How can a binder hold a surface where long, positively charged arginines lie among hydrophobic side chains, acids and hydrogen-bonding groups? That is the problem posed by this site on an HMA domain-containing protein from Hyphomicrobiales, and the binder here is a nanobody.

The target sequence: MTTDKIEVTIRIDKKEARSLGEVVGDLKLKGLEQVQSHERFMIVNGTVNPDALDALRAVKGVASVRKDVAYKPQAN

The starting nanobody: EVQLVESGGGLVQPGGSLRLSCAASGSTSGINVMAWYRQAPGKGRELVAGIDNDGLTLYADSVKGRFTISRDNAKNTLYLQMNSLRPEDTAVYYCAFYLLSSARGVILRYWGQGTLVTVSS

Here is the predicted structure of the unmutated complex.
Amino acid sequence: MTTDKIEVTIRIDKKEARSLGEVVGDLKLKGLEQVQSHERFMIVNGTVNPDALDALRAVKGVASVRKDVAYKPQAN
Amino acid sequence: EVQLVESGGGLVQPGGSLRLSCAASGSTSGINVMAWYRQAPGKGRELVAGIDNDGLTLYADSVKGRFTISRDNAKNTLYLQMNSLRPEDTAVYYCAFYLLSSARGVILRYWGQGTLVTVSS
């Protein structure tokens, strides 16, 4: 059984009236862990159970939530 | 559709220097932020340094004054100059590029392969 968490990149709406800290607080309540906030860039990173992705996307101020793209070796 | 390949890792003595490179290929329009992360054995990946499109840099406290991030926009290449290396800097170093898709409003973080830096006498 794989319930491994995934790494995600979250874009925060630049027009969001709440502080980044408040939005991050809501994200943590929805299951985001190992949170790294980049306030200048309005980007939040962290890990989450894939089953919670829709919950993260519903947080007010979240513009997108996407799984990181891992390295993929190119075939010749 | 972006591929990142790091190079420049290796074995170096404490106090030494290394310069890491990260070359990007593929569809590189929309690059927003470029960053170096590292992961030491038994630890999570941590941000080392970042640089944005305006050239603004940021550094982890543990590397300030010793590491310098830079980029060459013409070559889509990210660099990390590492001076005064310590055993604690031993880690796999990853570059990461954040691409913003304006058409979809999403941001994706692409990871490189990683390059090993070992600081040991």

All structures and effects on binding described here are computed predictions, not laboratory measurements. Numbering is sequential along each chain and follows no antibody scheme. Each design mutates the reference, meaning the best nanobody so far, and is compared with it.

What does threonine in place of Leu108, in CDR3, do to the starting nanobody? Predicted binding is greatly improved, and this design becomes the reference. Both side chains rest against the target's Arg66, so a small polar group may suit that charged neighbour better than leucine does. The backbone of the binder's Thr57 also gains a hydrogen bond to target Arg40.

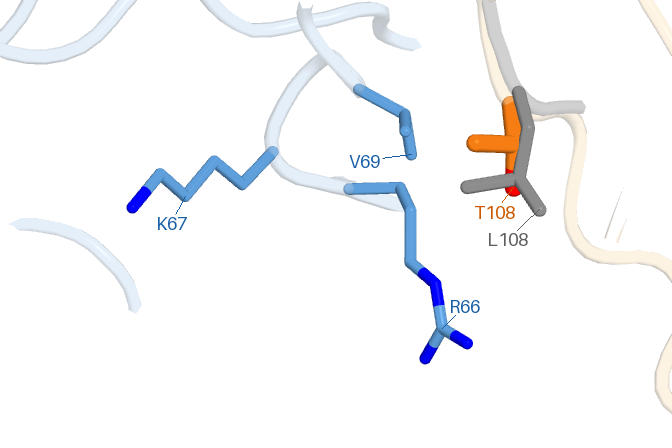
Threonine (orange) in place of Leu108 (gray), with the target's Arg66, Lys67 and Val69 in blue. The close-ups each come from a single predicted structure, whose polar contacts are dashed; a bond that most other predictions lack is treated as absent in the text.

How does glutamate in place of Gly50, in CDR2, fare? It ranks lower. Glycine has no steady contact, whereas glutamate hydrogen-bonds to the target's His38 and touches Phe41. Elsewhere, however, contacts with the target's Gln36, Arg40 and Tyr71 are lost, which may outweigh the gain.

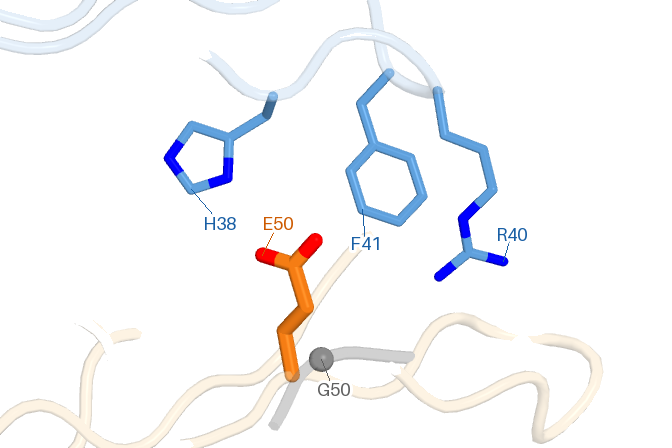
Glutamate in place of Gly50, with target His38, Arg40 and Phe41.

What follows from tryptophan in place of Leu58 in CDR2, with glutamate in place of Gly105 and phenylalanine in place of Ile107 in CDR3? The design is predicted to bind far worse. All three positions keep their partners, and Glu105 adds a salt bridge to target Arg11, but the binder's Thr57 and Thr108 lose their contacts with target Arg40 and Arg66. The bulky rings may shift the fit, though no single mutation can be blamed.

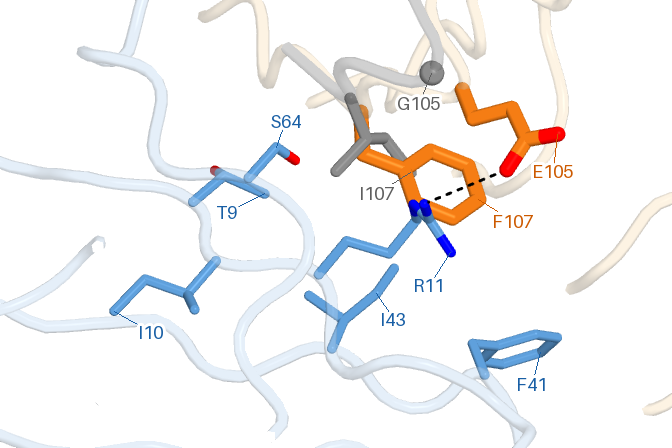
Phenylalanine in place of Ile107 and glutamate in place of Gly105, with target Thr9, Arg11 and Ile43.

Does isoleucine in place of Leu56, in CDR2, matter? Predicted binding is essentially unchanged, so the reference stays. Either isomer lies against the target's Arg40. The hydrogen bond from binder Thr57 disappears at no evident cost, suggesting that it counts for little.

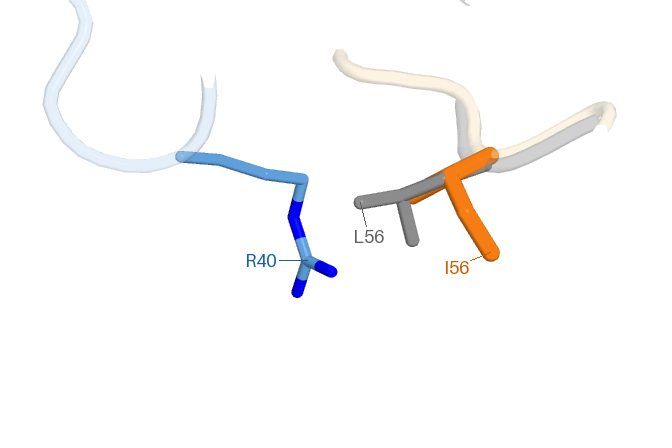
Isoleucine in place of Leu56, beside target Arg40.

What about isoleucine in place of Val33 in CDR1, together with methionine in place of Ile107 and glutamate in place of Thr108? The design ranks about the same and is not kept. On the target, the isoleucine newly reaches Ile43, the methionine adds Thr9 and a backbone hydrogen bond to Ser64, and the glutamate pairs with Arg66. These extra contacts leave the level result unexplained.

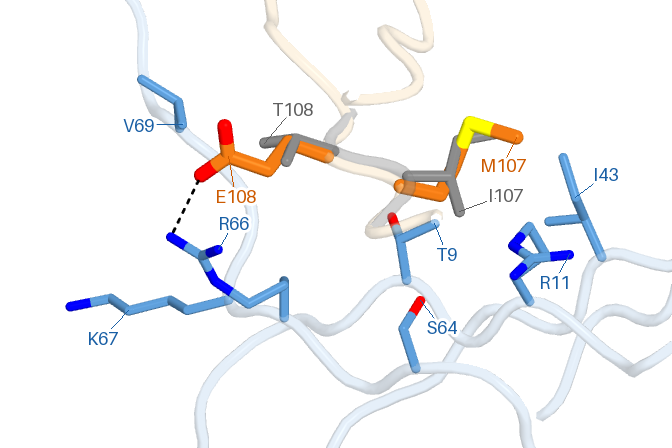
Methionine in place of Ile107 and glutamate in place of Thr108, with target Thr9, Ser64 and Arg66.

How does the interface respond to tryptophan in place of Tyr98, in CDR3? Predicted binding is sharply reduced. Tyrosine covers the target's Thr9 and Ile43 while hydrogen-bonding to Asn45. Tryptophan retains Ile43 and the bond but leaves Thr9, and binder Thr108 parts from target Arg66, so the larger ring probably fits these strands poorly.

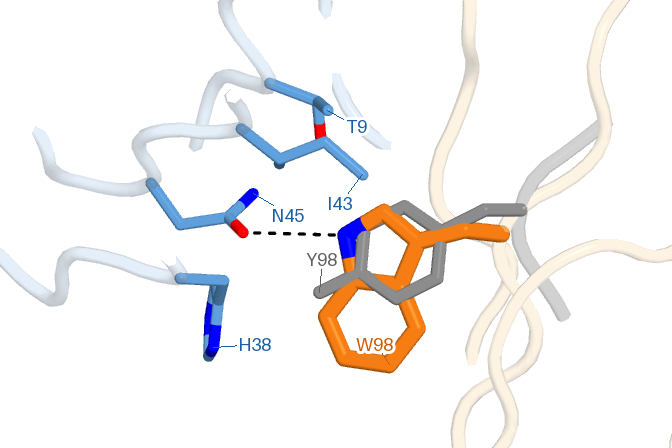
Tryptophan in place of Tyr98, with target Thr9, Ile43 and Asn45.

What happens with glycine in place of Asp52 in CDR2, plus histidine in place of Val106 and lysine in place of Ile107 in CDR3? The design ranks far lower and cannot be placed reliably on the target. In the reference, the aspartate touches target Phe41, the valine Ser64 and Arg66, and the isoleucine Arg11 and Ile43. Lysine near Arg11 could be repelled, but its effect is not isolated.

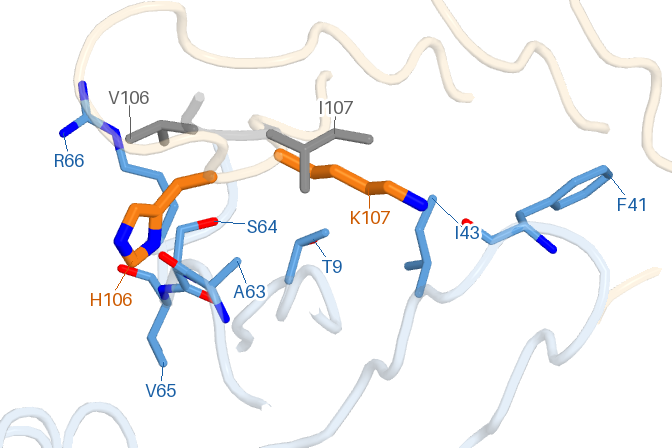
Lysine in place of Ile107 and histidine in place of Val106, overlaid on the reference pose near target Ile43, Ser64 and Arg66.

Where do glutamine in place of Tyr98, tyrosine in place of Arg104 and lysine in place of Arg109 lead? Together these CDR3 mutations are expected to reduce affinity greatly, and no dependable binding arrangement emerges. They remove the ring over the target's Thr9 and Ile43, along with the arginine that engages its Asn45 and Asp68. Lysine keeps the charge but offers fewer hydrogen bonds, so either loss could matter.

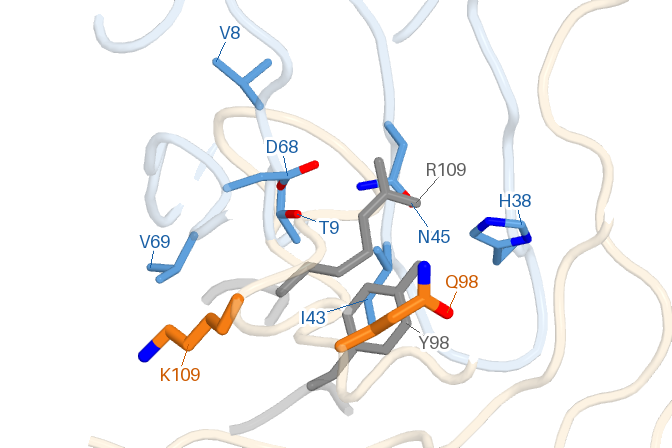
Lysine in place of Arg109 and glutamine in place of Tyr98, overlaid on the reference pose near target Thr9, Asn45 and Asp68.

What comes of glutamate in place of Leu58, glutamine in place of Gly105 and methionine in place of Ile107? The modelled interface improves, and all three enter the reference. Glu58 still touches target Phe41, and Gln105 keeps the backbone hydrogen bond to target Arg11. Flexible Met107 retains the target's Arg11 and Ile43 while adding Thr9 and a backbone bond to Ser64, and binder Leu100 now meets Arg11. Methionine may help, but it made the same contacts in an earlier design without a net gain, so credit belongs to the combination.

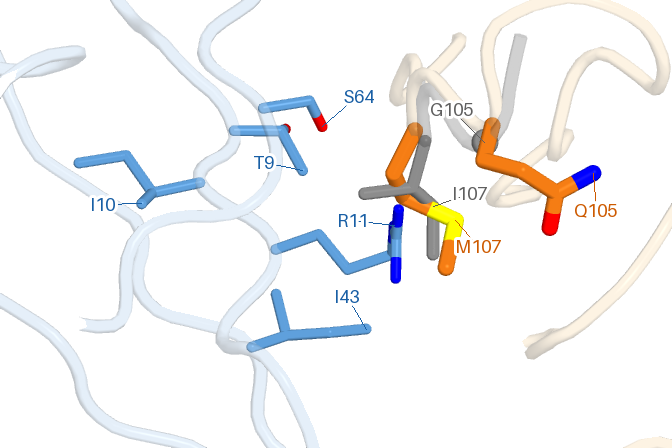
Methionine in place of Ile107 and glutamine in place of Gly105, with target Thr9, Arg11, Ile43 and Ser64.

What is the effect of methionine in place of Leu56? Predicted binding is about the same, and leucine stays. In this reference it only grazes the target's Arg40 and Phe41, and methionine's fuller contact with Arg40 apparently adds little.

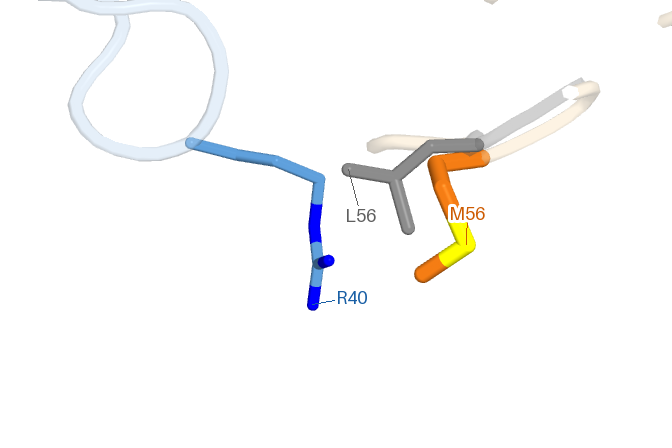
Methionine in place of Leu56, beside target Arg40.

How does glutamate in place of Gly50 fare in the current reference? It is predicted to bind better and is carried forward. Where glycine only brushes the target's Phe41, glutamate lies against both Phe41 and His38 and hydrogen-bonds to the histidine. Binder Glu58 also gains a salt bridge to target Arg40. The same mutation ranked lower earlier, so its value appears to depend on the three mutations adopted since, perhaps especially Glu58.

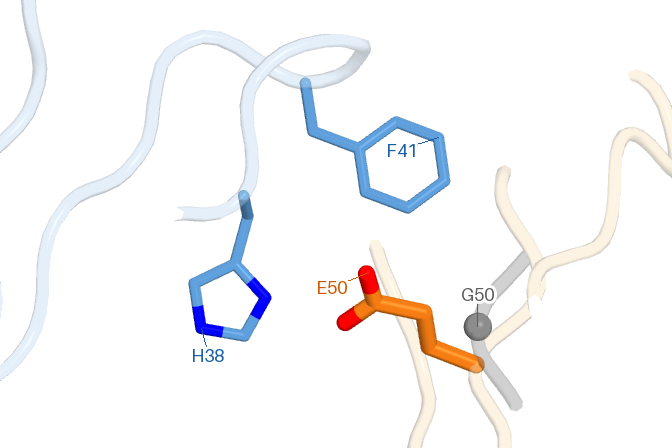
Glutamate in place of Gly50, with target His38 and Phe41.

What does glutamine in place of Tyr110, in CDR3, bring? The modelled interface deteriorates severely. Both residues touch the target's Val69, so the contacts do not explain the drop. The ring may cover valine better or support the loop's shape.

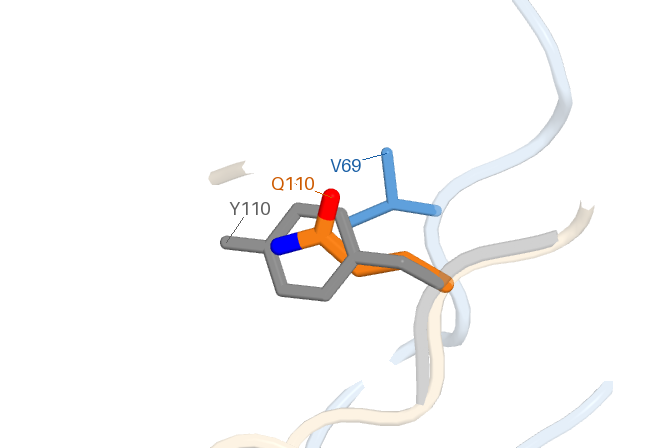
Glutamine in place of Tyr110, beside target Val69.

What results from histidine in place of Glu50, tryptophan in place of Thr108 and histidine in place of Arg109? Predicted binding is greatly reduced, with no trustworthy placement of the nanobody. Histidine, shorter and mostly neutral, is unlikely to reproduce the arginine's salt bridges to the target's Glu7 and Asp68. Crowding at target Arg66 or a disturbed bond to His38 could also contribute.

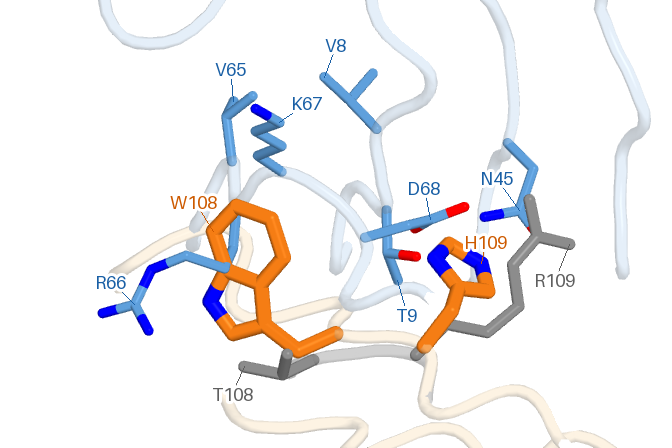
Histidine in place of Arg109 and tryptophan in place of Thr108, overlaid on the reference pose near target Asn45, Arg66 and Asp68.

How does lysine in place of Tyr98 compare? It ranks far lower, and the modelled complex is too uncertain to read contacts from. A flexible, charged chain is probably a poor substitute for a flat ring over the target's Thr9 and Ile43.

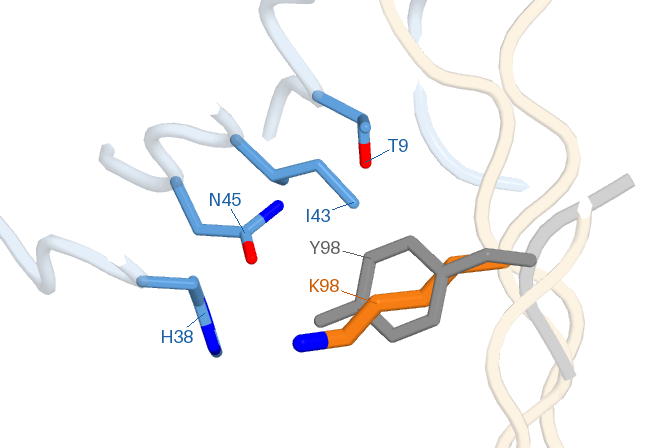
Lysine in place of Tyr98, overlaid on the reference pose near target Thr9, Ile43 and Asn45.

What changes with glutamine in place of Asp52? The mutation is expected to reduce affinity. Contact with target Phe41 persists, but binder Glu50 no longer rests against target His38, and binder Arg109 loses its salt bridge to target Glu7. The longer, neutral side chain may nudge the wider interface.

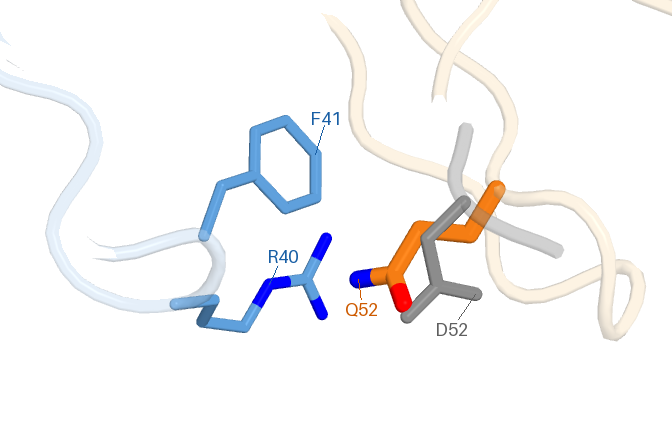
Glutamine in place of Asp52, with target Arg40 and Phe41.

What do leucine in place of Asp52, glutamate in place of Arg104 and threonine in place of Arg109 do together? The design is predicted to bind much worse. The leucine contacts target Arg40 instead of Phe41, and the glutamate gains a salt bridge to target Arg66. The threonine hydrogen-bonds to the target's Thr9 and Asn45 but cannot form salt bridges with Glu7 and Asp68. That loss, with binder Glu50 no longer seated on target His38 and Phe41, plausibly outweighs the new bonds.

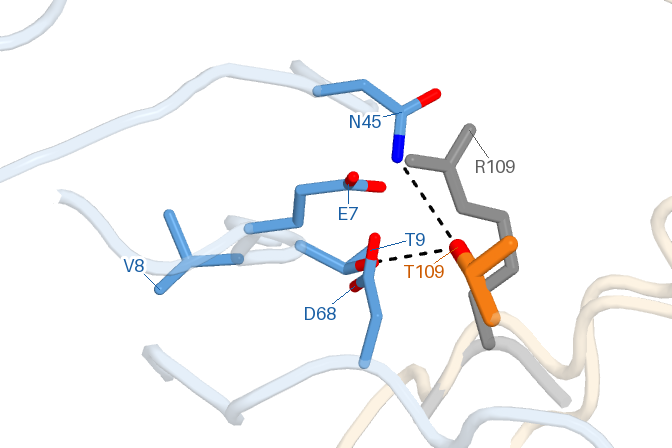
Threonine in place of Arg109, with target Glu7, Thr9, Asn45 and Asp68.

The best design overall carries Glu50, Glu58, Gln105, Met107 and Thr108. It ranks far higher than the starting nanobody, and its interface is predicted with confidence.

Its sequence: EVQLVESGGGLVQPGGSLRLSCAASGSTSGINVMAWYRQAPGKGRELVAEIDNDGLTEYADSVKGRFTISRDNAKNTLYLQMNSLRPEDTAVYYCAFYLLSSARQVMTRYWGQGTLVTVSS

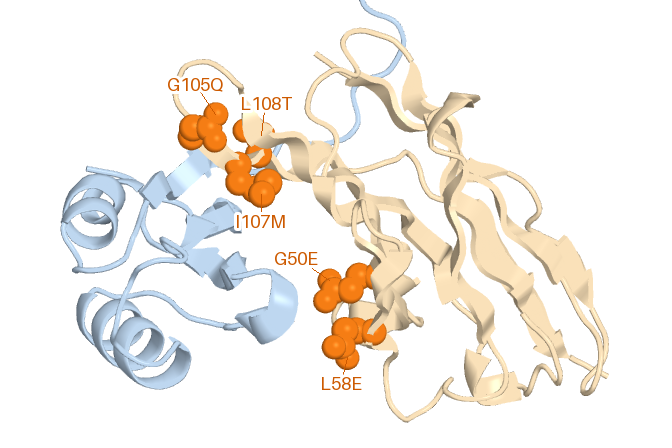
The final complex, with the target pale blue, the binder pale orange and the mutated side chains as orange spheres.

What, then, does this target want from a binder? The predictions favor an interface carried by CDR3: Tyr98 over the target's Thr9 and Ile43, Arg109 pairing with its Glu7 and Asp68, and Tyr110 against its Val69. They prefer threonine to leucine at binder position 108 and accept a nonaromatic hydrophobic chain at 107. In CDR2 they favor keeping Asp52 by target Phe41 and placing Glu50 at target His38, the latter when Glu58, Gln105 and Met107 are present. Binder position 56 tolerates similar hydrophobic residues. The predictions argue against replacing Tyr98 or Tyr110 and, less conclusively because it never changes alone, Arg109. An added salt bridge or hydrogen bond does not by itself ensure better predicted binding.